User: What chemical problem does this site on a Campylobacter formyl transferase domain-containing protein pose for an antibody Fv?

Target: MALPNKGYLDLTWDKEKISRFLRAMDCGALSGVPKARLKILGEEKEILFYEINELDLILNLSDNTILKITKE

Starting Fv: VH: EVQLVQSGAEVKKPGESLKISCKGSGYTFTNYFIGWVRQMPGKGLEWMGIILPARSETRYSPSFQGQVTISADKSISTAYLQWSSLKASDTAMYYCARKKRTGIDFDFWGQGTLVTVSS VL: DIVMTQSPDSLAVSLGERATINCKSSQSLYLGPGIVDNLAWYQQKPGQPPKLLIYWVSDRYSGVPDRFSGSGSGTDFTLTISSLQAEDVAVYYCQQQYRSPYTFGQGTKVEIK

Modelled complex:
Amino acid sequence: MALPNKGYLDLTWDKEKISRFLRAMDCGALSGVPKARLKILGEEKEILFYEINELDLILNLSDNTILKITKE
Amino acid sequence: EVQLVQSGAEVKKPGESLKISCKGSGYTFTNYFIGWVRQMPGKGLEWMGIILPARSETRYSPSFQGQVTISADKSISTAYLQWSSLKASDTAMYYCARKKRTGIDFDFWGQGTLVTVSS
Amino acid sequence: DIVMTQSPDSLAVSLGERATINCKSSQSLYLGPGIVDNLAWYQQKPGQPPKLLIYWVSDRYSGVPDRFSGSGSGTDFTLTISSLQAEDVAVYYCQQQYRSPYTFGQGTKVEIK
Repeated sequence: MALPNKGYLDLTWDKEKISRFLRAMDCGALSGVPKARLKILGEEKEILFYEINELDLILNLSDNTILKITKE
Repeated sequence: EVQLVQSGAEVKKPGESLKISCKGSGYTFTNYFIGWVRQMPGKGLEWMGIILPARSETRYSPSFQGQVTISADKSISTAYLQWSSLKASDTAMYYCARKKRTGIDFDFWGQGTLVTVSS
Repeated sequence: DIVMTQSPDSLAVSLGERATINCKSSQSLYLGPGIVDNLAWYQQKPGQPPKLLIYWVSDRYSGVPDRFSGSGSGTDFTLTISSLQAEDVAVYYCQQQYRSPYTFGQGTKVEIK
């Protein structure tokens, strides 16, 4: 099965679509499945951890950057 | 109960080495970064660097790169700040603080270790 | 490096009155729509380590009284103490964690007038 959006999180998606993407990529902790990724300021970073709350999303990235994203 | 307990005050001479410690308890040590902050007498806070003990990954402020070594021993939940050759200008209070890997900033701080470097 | 500049350097406020502390970054901390700026506020009382008050600009840390609030975006951030109490006498620091090194402001001393 092809990776959704080639494995890239798009921060313009609504919260429900982001949540579905992260969960779909997370179930691939088995061998050979790459971690979800995103681009920030032209740099590609892996998403090492995420937490989905009612009002926001927390991402921990491969360079130890932590993002808080607020969606409605 | 969450605690960060730092080693005791140090009085040293220029040129001597020093390793101070920060022991975490009451939480899962490897879920947090440990940061080090300097406060020179009568001055503000300066971020020195940070370690993720789970991966032994460190980042330094450029002002401190090559001046100190930050390390950790996760088997005893302890982070370290180390000088190979102290200078009088290293006289300061040194704090450790934890930061959650998933978003909360430095929410618990150690009590501080006063380092005095004088002839 | 991102320089964080607080104003004023010191502030005297009567008990029960509002205290306002400003923090300005030398670069915008904005990463895009819906991304919260990574800006924190700390309180340091004499002889004590700093304590976290506010993170992500406006999120109050557990146990921090409601009189403390944070606001702002981009380059301009504010800590407000809506009704100053005697125990609020301290030095207050902002810190950005947008980009390493994670710099602090120079501090604002709050005293009772």

Model: Its strands and loops mix hydrophobic side chains, which favor burial, with polar groups that need partners if they lose water. Nothing here has been made or assayed; all structures and binding effects are predictions.

Numbering is sequential along each chain. Binder residues carry HC (heavy chain) or LC (light chain); unprefixed residues are the target's. Initially, LC G34 and LC V36 form backbone hydrogen bonds with T70 and K68, while HC F33 rests against N64.

User: Is a variant with HC R to L at position 101 and LC I to V at position 35 worth synthesizing for tighter binding?

Model: No, it is predicted to bind worse. In CDR-H3, leucine keeps arginine's contact with F49 and backbone bond to N60. In CDR-L1, valine loses faint contacts with L11, I40 and L67, but new hydrogen bonds appear elsewhere, leaving the cause unclear.

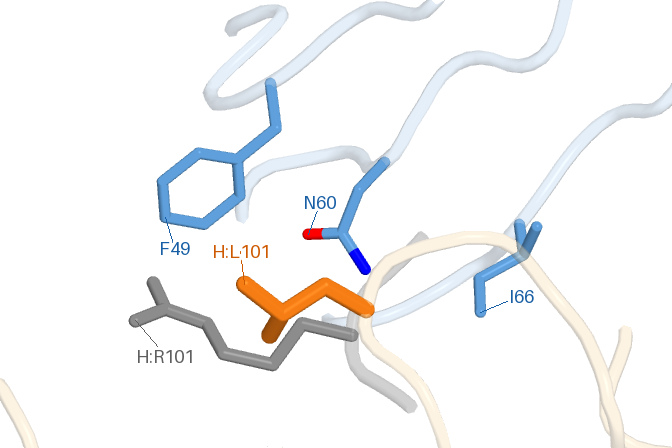
HC R to L at position 101 near target F49, N60 and I66, with the old side chain gray, the new orange and the target blue. In every panel, a dashed line is a polar contact in that particular model; the text follows the consensus of the predictions, so the two can differ.

User: Is binding preserved, improved or reduced by HC R to G at position 101 with LC G to A at position 34?

Model: Reduced, the prediction says. These positions bonded to N60 and T70, but the variant has no reliable placement, so neither substitution can be singled out.

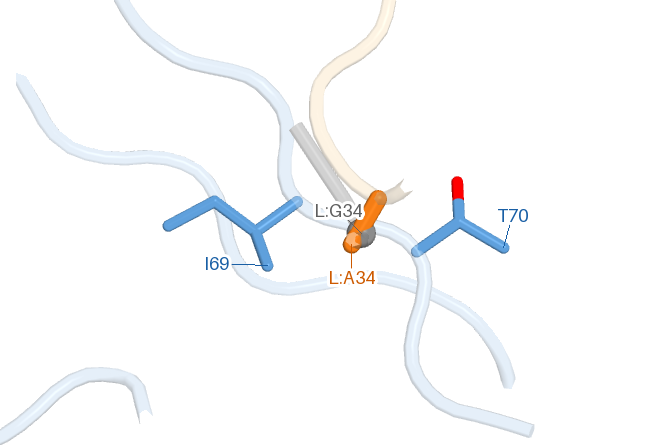
LC G to A at position 34, beside target I69 and T70.

User: How do LC G to M at position 34 and LC W to Y at position 56 affect recognition?

Model: Predicted recognition suffers greatly, and the binding geometry is uncertain. LC W56, in CDR-L2, lay across I66, L67 and K68; a smaller ring may cover them poorly, though methionine could also contribute.

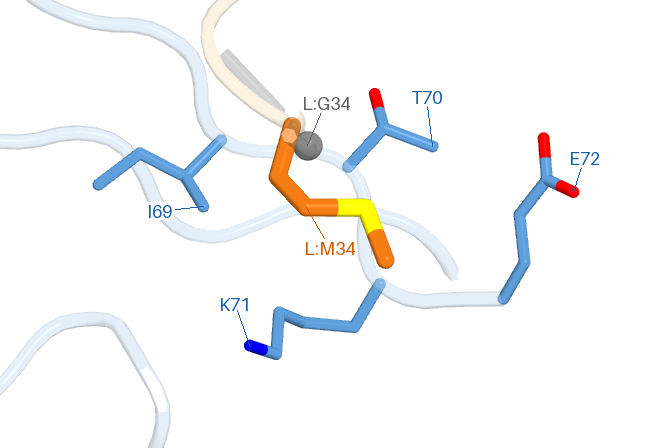
LC G to M at position 34, with target I69 through E72.

User: Is HC R to K at position 55 with LC D to Y at position 59 worth making?

Model: No, expect weaker binding. LC Y59 still touches K68 but cannot form aspartate's salt bridge, a plausible cost. In CDR-H2, HC K55 also loses arginine's glancing contact with L48.

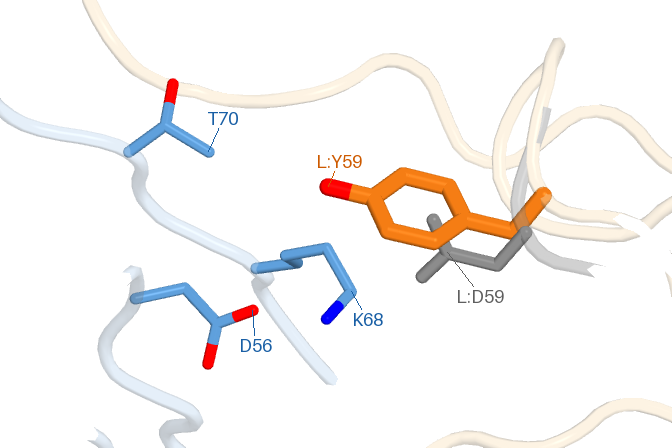
LC D to Y at position 59, near target D56, K68 and T70.

User: What happens to binding with LC L to I at position 31 and LC D to N at position 59?

Model: Predicted binding falls, with no dependable pose. Isoleucine reshapes a side chain that met I40 and L41, and asparagine removes the charge facing K68. Either could matter.

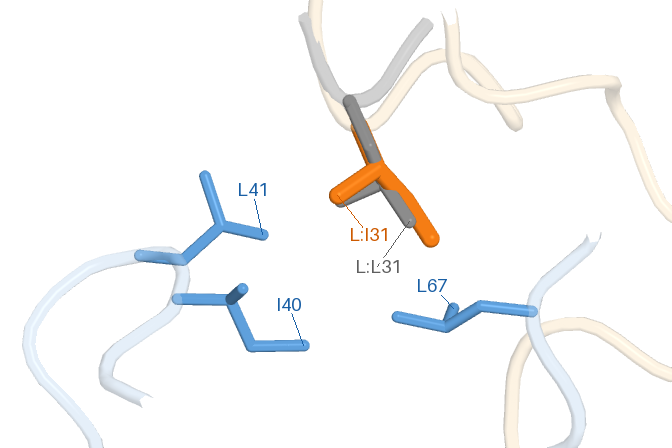
LC L to I at position 31, near target I40, L41 and L67.

User: Help me understand recognition after LC I to V at position 35 and LC Y to L at position 98.

Model: Modelled recognition improves, making this the incumbent. In CDR-L3, leucine settles against L41, which tyrosine only grazed, while LC V35 remains peripheral. LC R99 also reaches L41 and LC Y102 bonds to T65, though HC R59 loses its bond to D63. Better hydrophobic fit may help, but neither substitution is isolated.

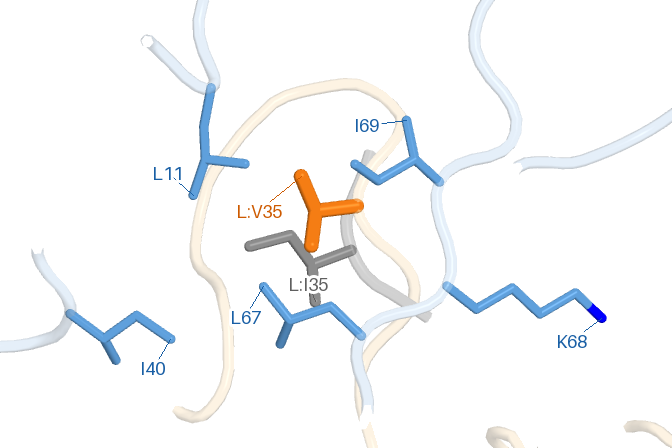
LC I to V at position 35, near target L11, I40 and L67 through I69.

User: Should I synthesize HC G to N at position 103 with LC W to V at position 56?

Model: No, predicted binding is far worse, without a trustworthy pose. Valine probably cannot span I66 through K68 as tryptophan does, and asparagine adds bulk where HC G103 skimmed I66.

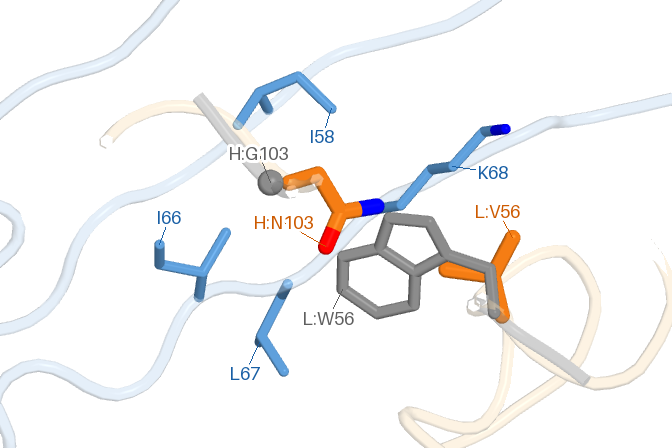
LC W to V at position 56 and HC G to N at position 103, with target I58 and I66 through K68.

User: Does binding hold with HC T to V at position 102 and LC L to Q at position 98?

Model: It is predicted to weaken. Valine adds Y50 and I58 to threonine's contacts with F49 and E51. However, polar glutamine leaves L41, and LC Y102 loses bonds to the D63 and T65 backbone, perhaps outweighing that gain.

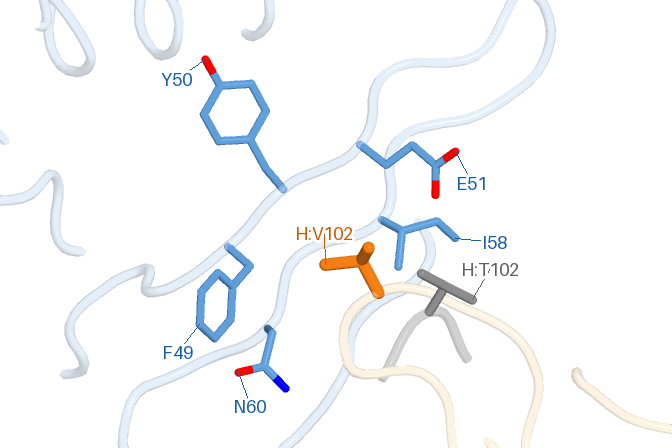
HC T to V at position 102, near target F49, Y50, E51 and I58.

User: How is recognition affected by LC L to N at position 31 and LC Y to R at position 102?

Model: It suffers severely in the prediction, and the pose is unresolved. Asparagine seems ill suited to leucine's hydrophobic neighbors L11, I40 and L67, while arginine replaces a tyrosine that bonded to D63 and T65.

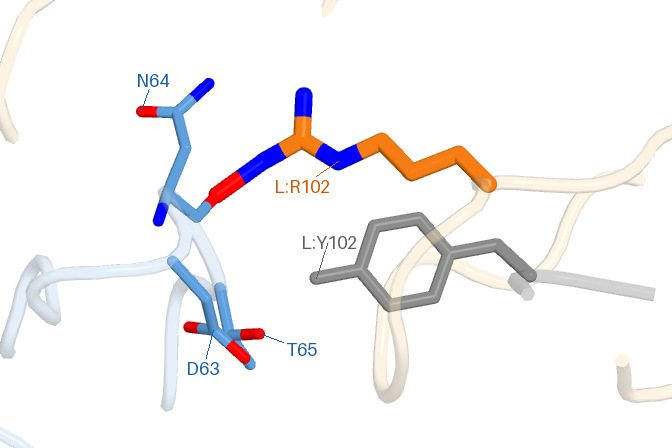
LC Y to R at position 102, beside target D63, N64 and T65.

User: Is HC T to N at position 102 with LC L to Y at position 31 worth synthesizing?

Model: Probably not; predicted binding looks unchanged, so the incumbent stays. LC Y31 retains I40 and L67 and adds a hydrogen bond to K45. HC N102 loses F49, and CDR-L3 slips from L41, so gains and losses may cancel.

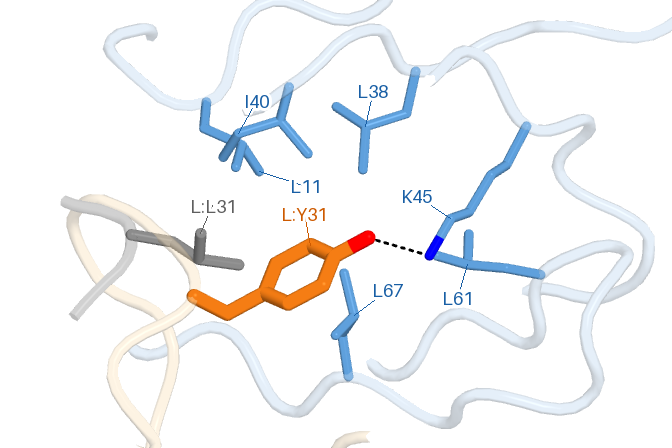
LC L to Y at position 31, near target L11, I40, K45 and L67.

User: Does binding rise or fall with HC I to V at position 50 and HC K to L at position 99?

Model: The computed binding falls. Valine only brushes N64, which isoleucine pressed against, and leucine loses lysine's contact with I66. Both replacements may be too short.

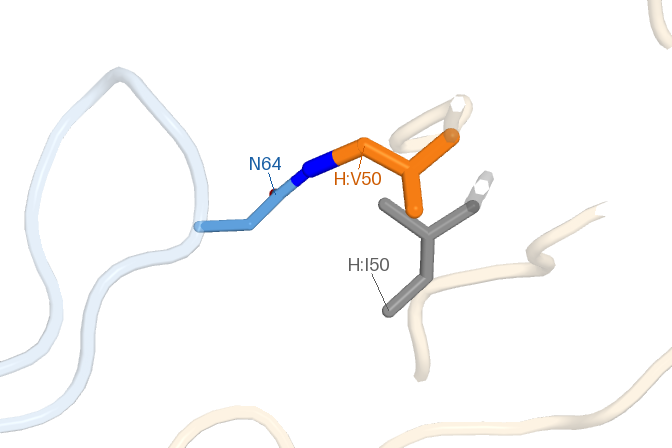
HC I to V at position 50, beside target N64.

User: What do HC R to L at position 101 and LC G to Y at position 34 do to recognition?

Model: Predicted recognition improves, giving a new incumbent. Tyrosine keeps glycine's backbone bond to T70, adds another, and reaches W13, D14 and E72. HC L101 sits only lightly near I58, N60 and I66. The ring's added surface is the likelier cause, though the substitutions come together.

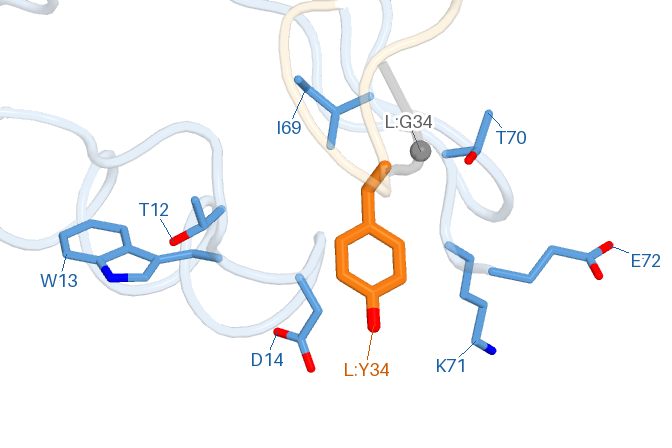
LC G to Y at position 34, with target W13, D14, T70 and E72.

User: Is LC L to E at position 31 with LC R to W at position 99 worth making?

Model: No, expect much weaker binding. Glutamate keeps I40 but loses L11 and L67; charge probably suits this hydrophobic patch badly. Tryptophan adds I40 and E43 to arginine's L41 contact, but gives up a positive charge near E43.

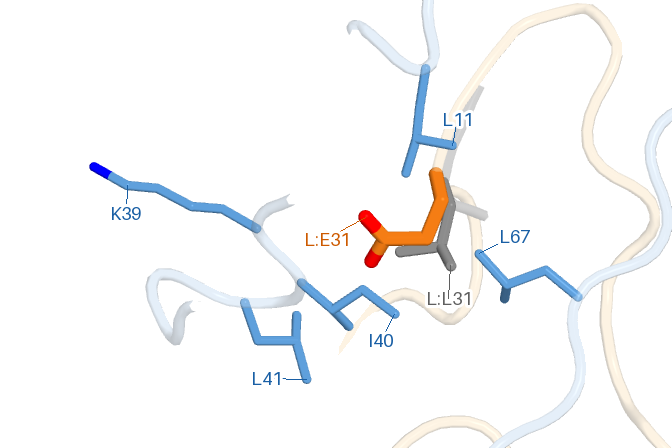
LC L to E at position 31, near target L11, I40 and L67.

User: Is binding preserved, improved or reduced by LC V to I at position 35 and LC Y to K at position 102?

Model: Sharply reduced, as modelled, although lysine bonds to D63, N64 and T65, which tyrosine only skims in the incumbent. LC I35 sits more loosely against L11 and I69, and LC L31 loses L11 and L67. The new bonds may not repay lost packing and lysine's desolvation.

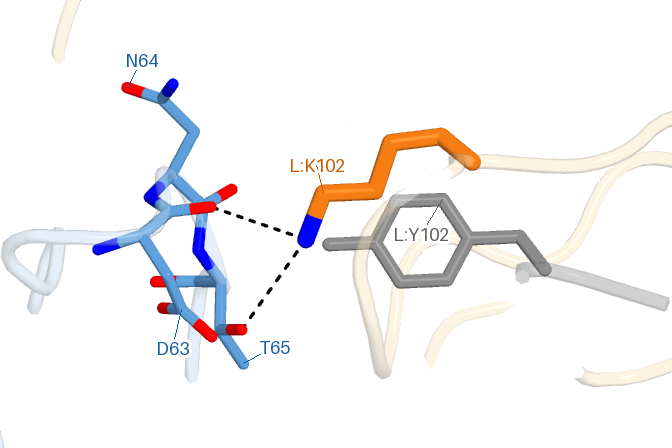
LC Y to K at position 102, beside target D63, N64 and T65.

User: How does recognition respond to HC T to S at position 102 and HC D to E at position 105?

Model: It is predicted to improve, and this becomes the incumbent. Serine, like threonine, makes only marginal contacts, and neither acid holds onto the target. LC L98 gains I40 while LC V35 loses I69; the contacts do not clearly explain the improvement.

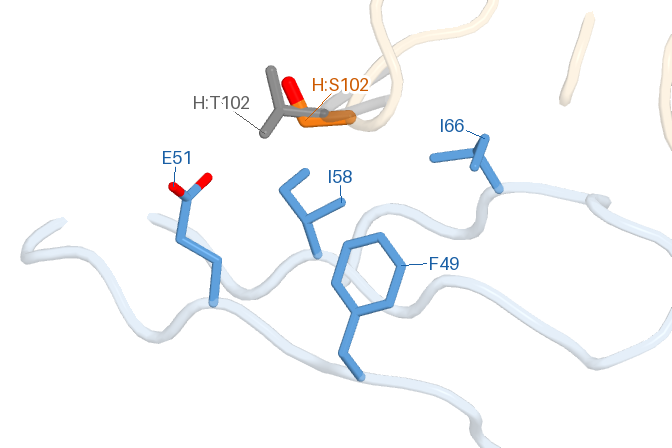
HC T to S at position 102, near target F49, E51, I58 and I66.

User: Would you synthesize LC Y to G at position 34 with LC L to Y at position 98?

Model: No, predicted binding is far worse. Glycine keeps a backbone bond to T70 but loses W13, D14 and E72, and LC Y98 keeps L41 but loses I40. This supports the incumbent's pair without separating their contributions.

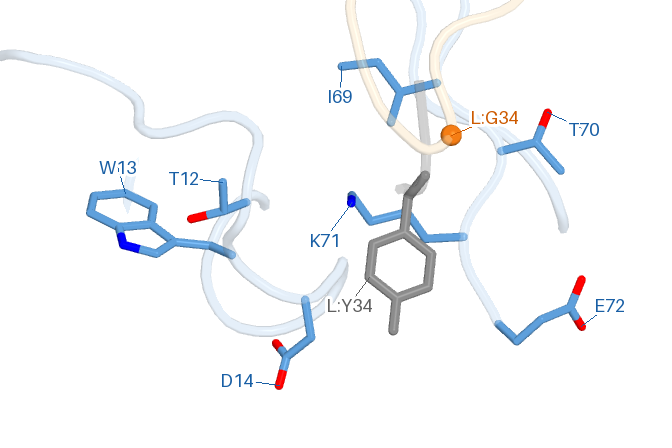
LC Y to G at position 34, with target W13, D14, T70 and E72.

User: Which design is best overall, and what does this target want?

Model: The incumbent, with HC L101, HC S102, HC E105, LC Y34, LC V35 and LC L98, has a confidently modelled interface and is predicted to bind far better than the starting Fv.

Its sequence: VH: EVQLVQSGAEVKKPGESLKISCKGSGYTFTNYFIGWVRQMPGKGLEWMGIILPARSETRYSPSFQGQVTISADKSISTAYLQWSSLKASDTAMYYCARKKLSGIEFDFWGQGTLVTVSS VL: DIVMTQSPDSLAVSLGERATINCKSSQSLYLGPYVVDNLAWYQQKPGQPPKLLIYWVSDRYSGVPDRFSGSGSGTDFTLTISSLQAEDVAVYYCQQQLRSPYTFGQGTKVEIK

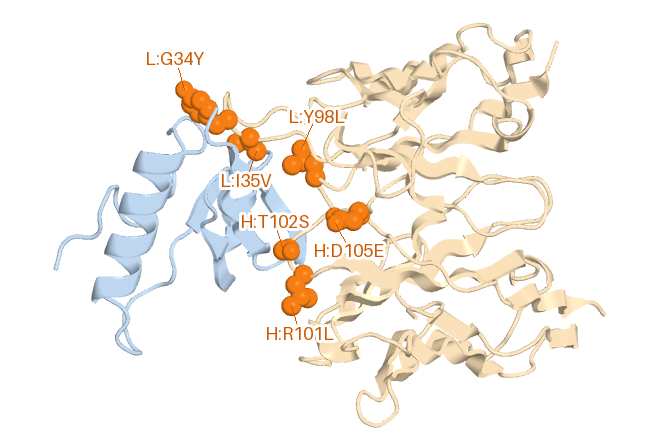
The final complex, with the target pale blue, the binder pale orange and side chains that differ from the start as orange spheres.

The predictions favor an interface carried mainly by LC: backbone pairing from LC Y34 and LC V36 to T70 and K68, the LC Y34 ring against W13, LC W56 across I66 through K68, and acidic LC D59 facing K68. They favor LC L31 and LC L98 on the hydrophobic patch around I40, LC R99 paired with E43, and LC Y102 bonding to T65. HC F33 and HC R59 hold the turn around D63 and N64.

Since substitutions come in pairs, individual preferences remain inferences. The predictions discourage shrinking LC W56, neutralizing LC D59, placing small polar or charged side chains at LC position 31, glutamine at LC position 98, or positive charge at LC position 102.